Residue replacements in an antibody Fv against a DUF6514 family protein

The target, a DUF6514 family protein from Eubacteriales (possibly one domain of it): MQYLYRPNECQMTFQEAGARQVYGIDCYRRDRKDAPPVAQYRDVSIDRGEMDRLADRCNRGQLDPLQLEDVILDAIL

The starting Fv: VH: EVQLQQSGPVLVKPGASVKISCKASGYTFRSELMHWVRQSNGKSLEWIGRINTVSGTPSYKHNFKDKASLTVDKSSSTAYMELHSLTSEDSAVYYCARKQTRYWGQGTTLTVSS VL: QAVVTQESALTTSPGETVTLTCRSSTGAVVIGGWVNWVQEKPDHLFTGLIAGYDYRAPGVPARFSGSLIGDKAALTITGAQTEDEAIYFCALYYNKQYVFGGGTKLTVL

In silico complex, binder last:
């Protein structure tokens, strides 16, 4: 079974900075792309490019989604 | 620059316990993992376990789950590893590491000798 | 249990391109896992160079790059320098554990 990692985005309001886009990462089963993600983390970084690159690395190595939390917690971000 | 400062070298007898500290500077302890690794003679590296520095939840390599106990003190930004029932096989240099093994402490030499 | 295999030693010269490789017995280096590269310099100085196969850590010289080649992760030094003489470890994260290779001693003459 294969997984697909994609960045996600949402808007958060910071008291002194106002509304700001923040980025995270979703994991989908490749054979069930219309289903909800099997793993999702929001508010990981304010840098879209970092999340794009993180998703690419997760896809490159076919990361097992059970490991995604640790990868995020260990991220260089 | 992030710095991990470890406690000094330790010489103990077999059967003893020891507690090694790893103080983080440059960052506050927030939702992160701290990893512990040892390096024995012959240069091999062995992963011992990791701890979530916010929740305090540890996870261990199976062969270390009865040897090591990982804790954190968030108020001092310090992680701890306690090693139990030491034998000469536990003599090594012990390291803390974080950020996908990017930052490492300077190492703590443990010598277990009768 | 995974075994991570690296060249034990390599010799290069200043200005040359050298590639270090990392392979796992289970294949987790290229499928399911996560690979970092770590440098050990004299006096027990450990520093991460590459995270997640190809992400160069901030401050790491651009001559270091990471990639996947077949069933292996690779660390390439393009234009090696004398200060690159060190031991290089492959760190495989899989099944919530790190497994390290035996390290490659790089000599730059």
């Amino acid at each position: 079974m294969q997984y697909l990692y994609r960045p996600n985005e949402c808007q958060m309001t910071f008291q002194e900075a106002g509304a700001r886009q923040v980025y995270g990462i979703d994991c989908y089963r490749r054979d069930r792309k219309d289903a909800p993600p099997v793993a999702q983390y929001r508010d990981v970084s304010i840098d879209r490019g970092e999340m794009d690159r993180l998703a690419d690395r997760c896809n490159r190595g076919q990361l097992d989604p059970l490991q995604l939390e640790d990868v995020i917690l260990d991220a260089i971000l | 620059e992030v710095q991990l400062q470890q406690s000094g070298p330790v010489l103990v007898k077999p059967g003893a316990s020891v507690k090694i500290s790893c103080k983080a500077s440059g960052y506050t302890f927030r939702s992160e993992l701290m990893h512990w690794v040892r390096q024995s003679n012959g240069k091999s590296l062995e992963w011992i376990g990791r701890i979530n520095t916010v929740s305090g939840t540890p996870s261990y390599k199976h062969n270390f789950k009865d040897k090591a106990s990982l804790t954190v003190d968030k108020s001092s930004s310090t992680a701890y590893m306690e090693l139990h029932s030491l034998t000469s096989e536990d003599s090594a240099v012990y390291y803390c590491a974080r950020k996908q093994t990017r930052y490492w402490g300077q190492g703590t030499t443990l010598t277990v000798s009768s | 249990q995974a075994v991570v295999t690296q060249e034990s030693a390599l010799t290069t010269s200043p200005g040359e391109t050298v590639t270090l490789t990392c392979r796992s017995s289970t294949g987790a280096v290229v499928i399911g896992g996560w690979v970092n590269w770590v440098q050990e310099k004299p006096d027990h100085l450990f520093t991460g160079l590459i995270a997640g196969y190809d992400y160069r850590a901030p401050g790491v010289p651009a001559r270091f790059s990471g990639s996947l080649i077949g069933d292996k992760a690779a660390l390439t030094i393009t234009g090696a320098q004398t200060e690159d003489e060190a031991i290089y470890f492959c760190a495989l994260y899989y099944n919530k554990q790190y497994v390290f290779g035996g390290g490659t001693k790089l000599t730059v003459l």

The site was a mostly helical stretch from about Glu50 to Leu77, with a loop around Gln62 to Asp64. Binder residues carry H: or L: for the heavy or light chain, target residues have no prefix, and numbering is sequential along each chain. Nothing was measured experimentally; all structures and binding effects were computed. Each trial was made on, and compared with, the best design so far, called the reference.

In trial 1, with L: glycine 32 to glutamine, the binder was predicted to grip the target worse. This CDR-L1 glycine had hydrogen-bonded through its backbone to the backbones of Gly61, Gln62 and Asp64, and also to Gln67. The variant had no reliable pose, but such a close approach plausibly left little room for a side chain.

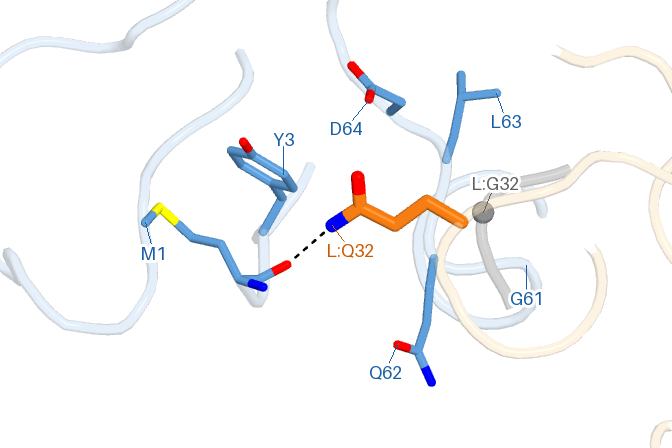
L: glycine 32 to glutamine near Gly61 to Asp64, with the old side chain gray, the new one orange and target residues blue. The close-ups each come from a single predicted structure, whose polar contacts are dashed; the text follows the consensus of the predictions, so the two can differ.

Trial 2, L: tyrosine 55 to phenylalanine in CDR-L2, was expected to bind about as tightly as the reference. The ring still lay against Arg57 and traded Ile76 for Leu77, suggesting that the hydroxyl mattered little. Tyrosine stayed.

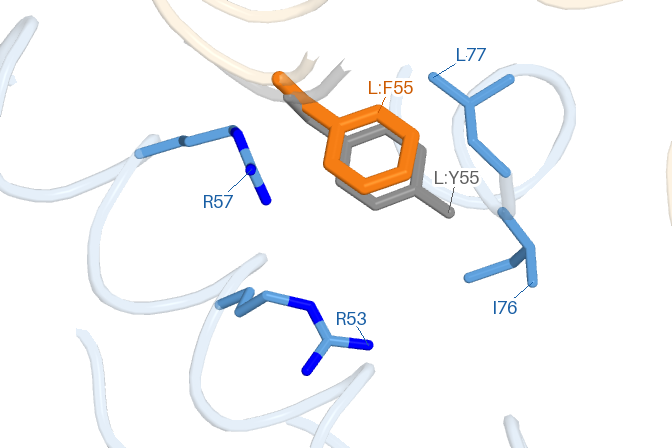
L: tyrosine 55 to phenylalanine, with Arg53, Arg57, Ile76 and Leu77.

Following L: tyrosine 93 to tryptophan in CDR-L3, trial 3 gave a complex of about equal predicted stability. The larger ring kept the packing against Asp70 but lost the hydrogen bond to it, and H:Gln100 lost contact with Ala75. Those losses left the tie unexplained, and the replacement was not kept.

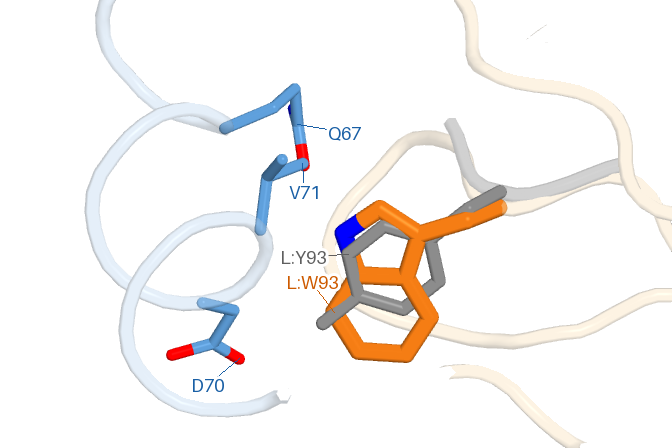
L: tyrosine 93 to tryptophan, with Gln67, Asp70 and Val71.

Under L: glycine 32 to leucine, trial 4, the computed interaction was disfavoured. The glycine's backbone bonds to the target loop gave way to an uncertain pose. A hydrophobic side chain had fared like a polar one, pointing to bulk as the likely problem.

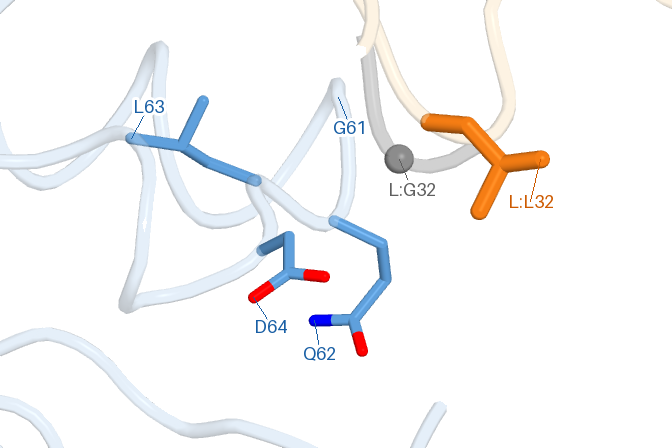
L: glycine 32 to leucine, with Gly61 to Asp64.

In trial 5, with H: leucine 33 to lysine, the modelled grip was far worse. The CDR-H1 leucine had rested against Asp70, Leu73 and Asp74, whereas the variant could not be placed with confidence. Two nearby aspartates might seem to invite a positive charge, but this spot apparently preferred compact hydrophobic packing.

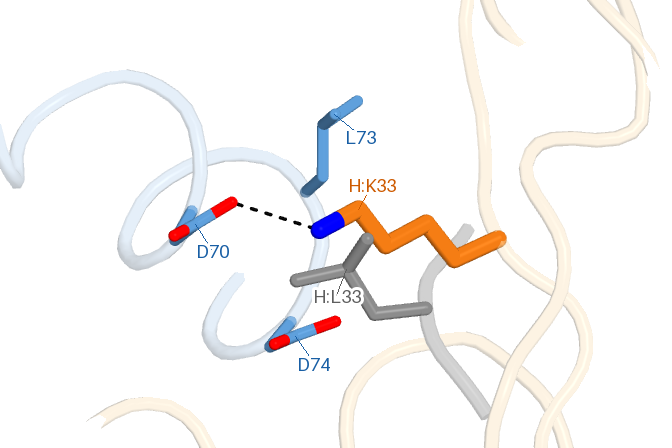
H: leucine 33 to lysine, with Asp70, Leu73 and Asp74.

Taken alone, H: glutamate 32 to lysine in CDR-H1, trial 6, was predicted to bind more tightly than the reference. Glutamate had only grazed Leu73, while lysine packed against it and formed a hydrogen bond between their backbones. Removing a negative charge near an acidic helix may also have helped. This became the reference.

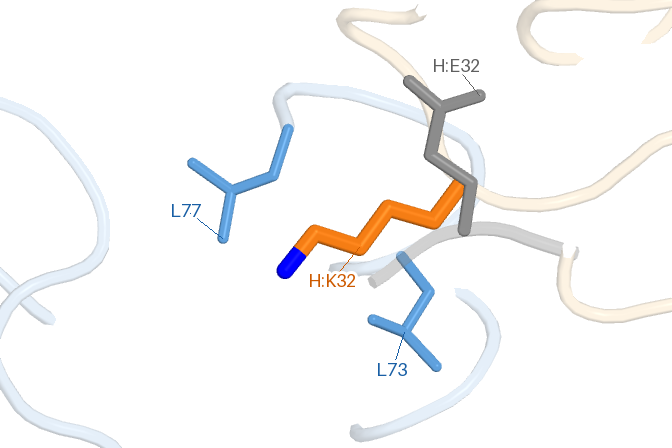
H: glutamate 32 to lysine, with Leu73 and Leu77.

Trial 7 repeated L: glycine 32 to glutamine on this new background, and the computed complex was far less stable. The backbone bonds to Gly61, Gln62 and Asp64 disappeared, leaving only a faint contact with Gln67. That fitted a side chain holding the two loops apart.

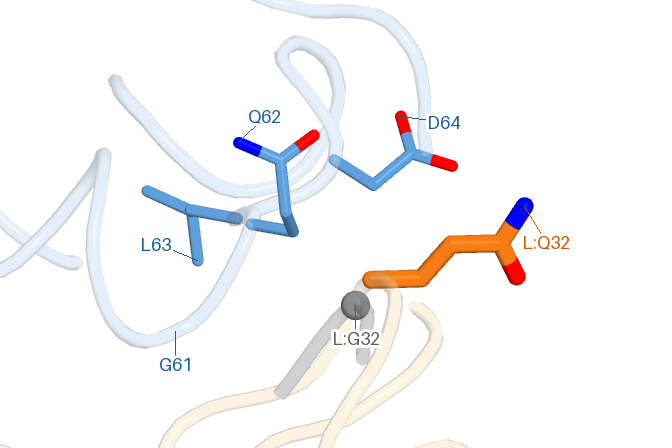
L: glycine 32 to glutamine, with Gly61 to Asp64.

Under L: tryptophan 34 to tyrosine in CDR-L1, trial 8, the predicted interaction was essentially unaffected. Tryptophan had covered Leu54, Arg57, Cys58, Leu63 and Val71. Tyrosine reached only Arg57 and Val71, but it hydrogen-bonded to Arg57, and L:Tyr55 picked up Arg53. These gains perhaps offset the smaller ring. Tryptophan was retained.

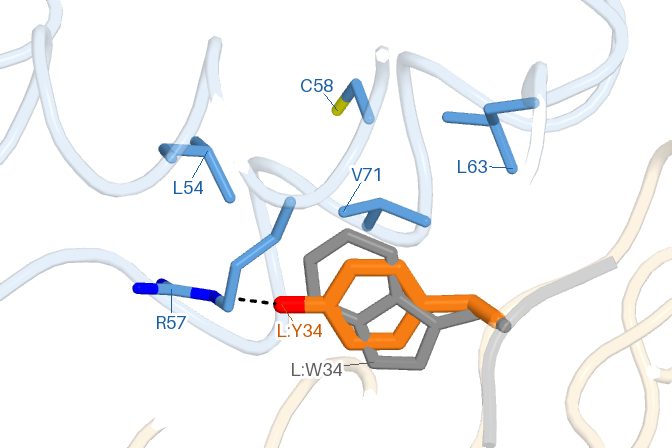
L: tryptophan 34 to tyrosine, with Leu54, Arg57, Cys58, Leu63 and Val71.

With H: lysine 32 to methionine plus H: leucine 33 to asparagine, the trial 9 binder gripped far worse in the prediction. Both original residues had leaned on Leu73, and no dependable pose emerged without them. This trial could not divide the blame between the two replacements.

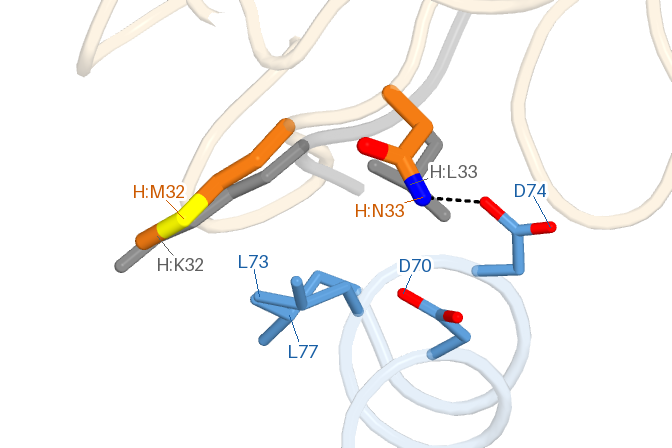
H: lysine 32 to methionine and H: leucine 33 to asparagine, with Asp70, Leu73, Asp74 and Leu77.

Trial 10 paired H: arginine 50 to tryptophan in CDR-H2 with L: valine 29 to glycine in CDR-L1, and was expected to bind far more tightly than the reference. The arginine's salt bridge to Asp70 became ring packing against the same residue, while L: position 29 had no lasting target contact before or after. Elsewhere, H:Arg30 reached Ile76 and L:Tyr55 reached Arg53, while H:Leu33 left Asp70 and L:Lys96 lost its bond to Gln67. A broad ring can be worth more than a salt bridge that competes with water, but glycine could also have altered its loop, so neither earned sole credit. Both were carried forward.

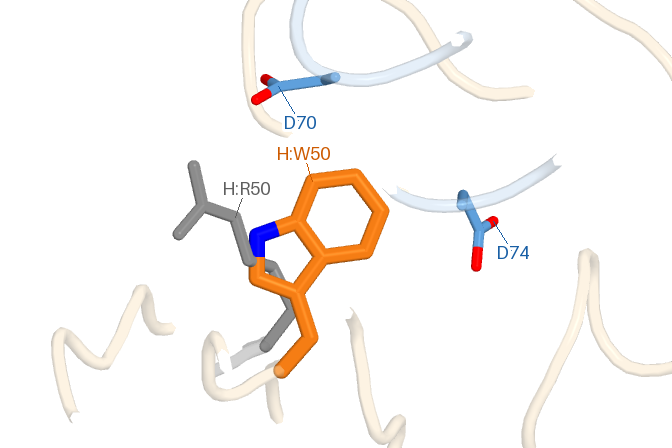
H: arginine 50 to tryptophan, with Asp70 and Asp74.

Following L: glycine 32 to isoleucine and L: tyrosine 94 to serine in trial 11, predicted stability was far lower. The CDR-L3 tyrosine had only brushed Asp64 and Gln67, and the variant's pose was unresolved. Crowding at the glycine's backbone contacts was the likelier cause, though serine was never tested alone.

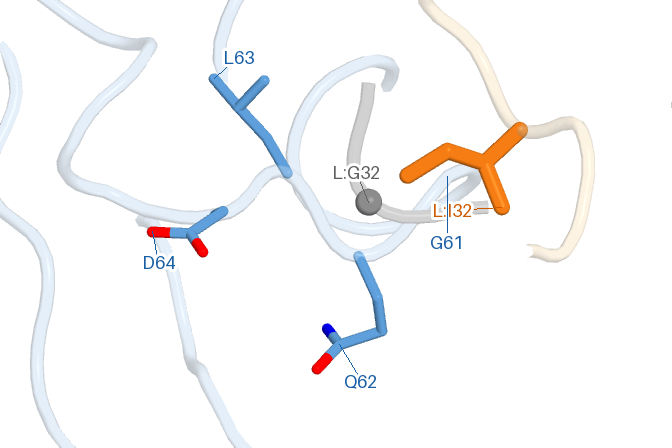
L: glycine 32 to isoleucine, laid onto the earlier design's pose, with Gly61 to Asp64.

Under H: asparagine 52 to valine with L: glycine 32 to proline, trial 12, the modelled interaction was strongly disfavoured. The CDR-H2 asparagine had made only marginal contact with Leu73. Proline adds bulk, restricts the backbone and lacks an amide hydrogen, so it probably suited the glycine's position poorly. Without a trustworthy pose, the separate effects stayed unknown.

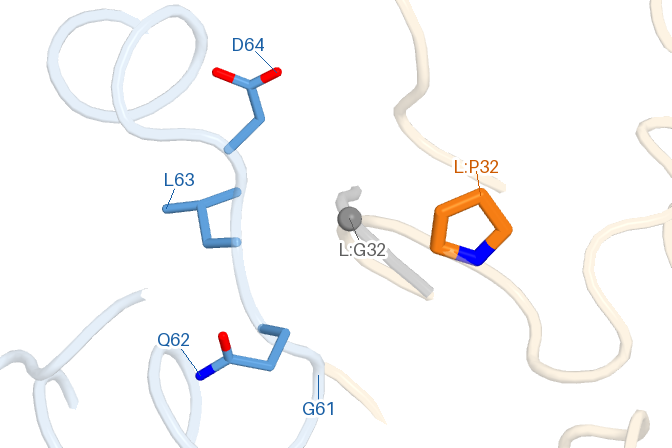
L: glycine 32 to proline, laid onto the earlier design's pose, with Gly61 to Asp64.

In trial 13, with H: leucine 33 to isoleucine, the predicted grip was about the same. Isoleucine kept the packing on Leu73 and Asp74, consistent with a need for a hydrophobic residue of that size. Added contacts elsewhere, including H:Trp50 with Asp74, brought no clear benefit, and leucine stayed.

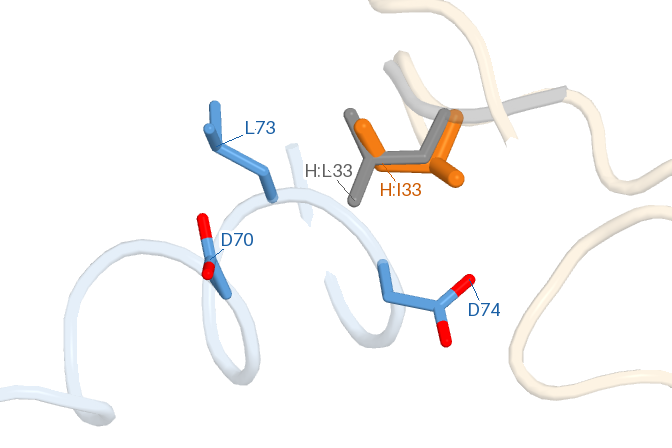
H: leucine 33 to isoleucine, with Asp70, Leu73 and Asp74.

Taken together, L: glycine 32 to lysine and L: tyrosine 53 to methionine, trial 14, were predicted to bind far less tightly than the reference. Both original residues had met Gly61, the glycine through its backbone and the CDR-L2 tyrosine by packing. No convincing pose remained. This matched the other replacements of the glycine, leaving methionine's share unclear.

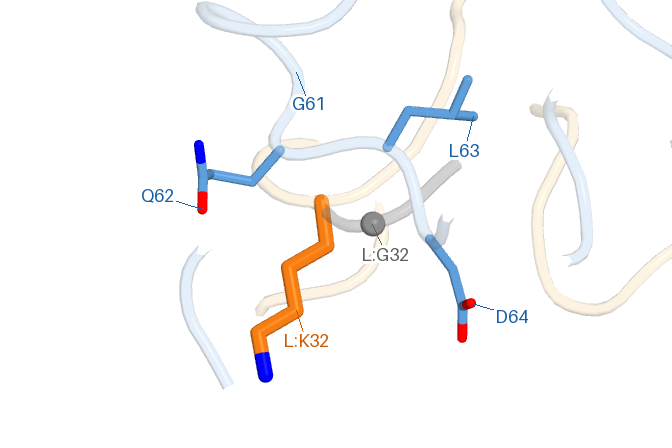
L: glycine 32 to lysine, with Gly61 to Asp64.

Following L: glycine 33 to glutamine and L: tryptophan 34 to isoleucine, both in CDR-L1, the trial 15 complex was computed to be far less stable. Glutamine lost the glycine's light contact with Gly61 and Leu63, and isoleucine kept only Val71 from the tryptophan's patch. The framework residues L:Ala51 and L:Leu68 also let go of Arg57 and Arg60. Since tyrosine had been tolerated, losing the aromatic ring was a plausible cause, though glutamine may have contributed.

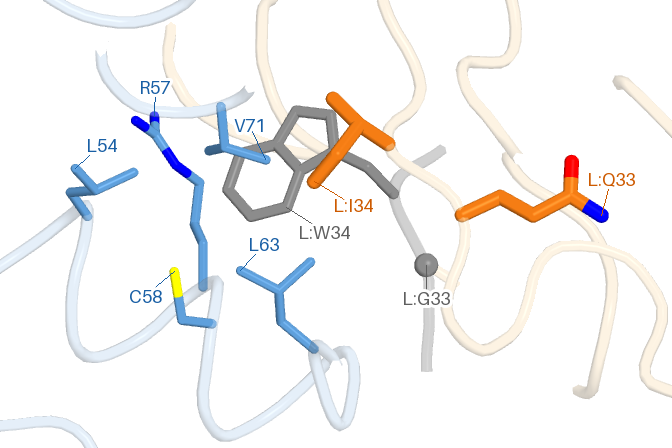
L: glycine 33 to glutamine and L: tryptophan 34 to isoleucine, with Leu54, Arg57, Cys58, Leu63 and Val71.

Under L: glycine 52 to alanine in CDR-L2, trial 16, the predicted interaction was heavily disfavoured. Alanine packed against Arg57, which glycine had scarcely reached, and L:Asp54 gained a salt bridge to it. However, L:Ala51 lost its backbone bond to Arg57, L:Tyr55 left Arg53 and H:Arg30 left Ile76. One methyl group may have shifted the whole fit, although the mixed contacts did not explain so large a drop.

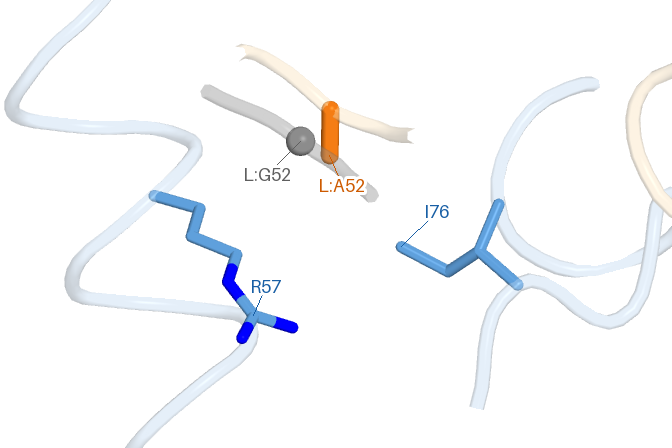
L: glycine 52 to alanine, with Arg57 and Ile76.

In trial 17, with H: leucine 33 to asparagine by itself, the modelled grip was far worse. Asparagine touched Leu73 but no longer Asp74, and neighbouring H:Lys32 lost its backbone bond to Leu73. New contacts to Asp74 from H:Trp50 and L:Tyr98 evidently did not compensate. A polar side chain again seemed unsuitable here, and this one might have sufficed to explain trial 9.

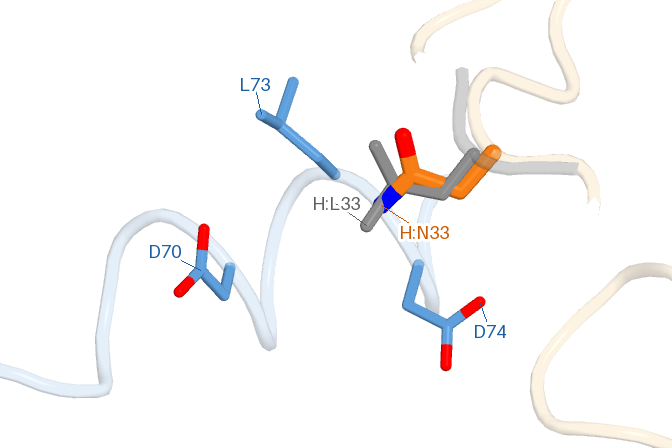
H: leucine 33 to asparagine, with Asp70, Leu73 and Asp74.

On its own, H: glutamine 100 to glutamate in CDR-H3, trial 18, was expected to bind more tightly than the reference. Glutamate preserved the backbone hydrogen bonding to Asp74 and the packing on Asp74 and Ala75, and added a salt bridge to Arg57. H:Lys99 also bonded to the backbone of Ala75, while L:Leu68 lost Arg60. The likely advantage was a complementary charge in an almost unchanged shape, and the replacement was kept.

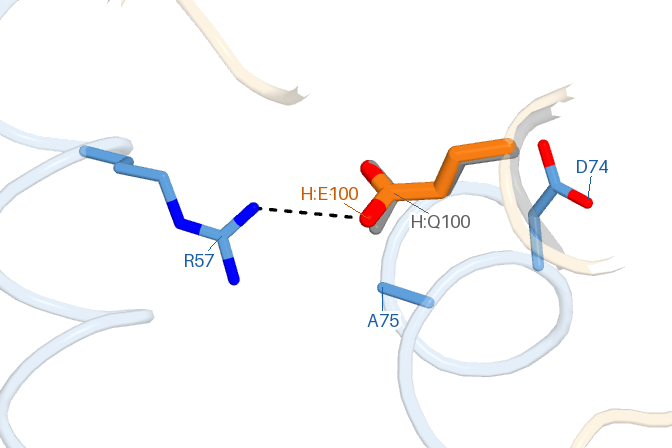
H: glutamine 100 to glutamate, with Arg57, Asp74 and Ala75.

That design was the best overall, with a confidently modelled interface and far better predicted binding than the start. It carried H: glutamate 32 to lysine, H: arginine 50 to tryptophan, H: glutamine 100 to glutamate and L: valine 29 to glycine.

The final Fv: VH: EVQLQQSGPVLVKPGASVKISCKASGYTFRSKLMHWVRQSNGKSLEWIGWINTVSGTPSYKHNFKDKASLTVDKSSSTAYMELHSLTSEDSAVYYCARKETRYWGQGTTLTVSS VL: QAVVTQESALTTSPGETVTLTCRSSTGAGVIGGWVNWVQEKPDHLFTGLIAGYDYRAPGVPARFSGSLIGDKAALTITGAQTEDEAIYFCALYYNKQYVFGGGTKLTVL

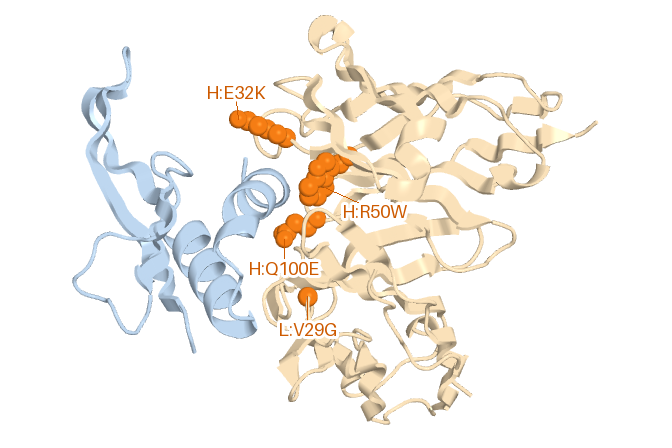
The whole final complex, with the target pale blue, the binder pale orange and side chains that differ from the start as orange spheres.

Overall, the predictions favoured glycine at L: position 32, where the backbone met the target's Gly61 to Asp64 loop, and at L: position 52 beside Arg57. They favoured an aromatic ring at L: position 34 against Arg57 and Val71, and leucine or isoleucine at H: position 33 against Leu73 and Asp74. Alternative rings were tolerated at L: positions 55 and 93. Charge was favoured at particular spots, with H:Glu100 facing Arg57 and H:Lys32 lying along Leu73 and Leu77, while Asp70 was well served by H:Trp50, at least in combination with L:Gly29. What the predictions advised against was adding a side chain at either of the close-fitting glycines, putting a polar or charged residue at H: position 33, and changing L:Gly33 together with removing the ring beside it.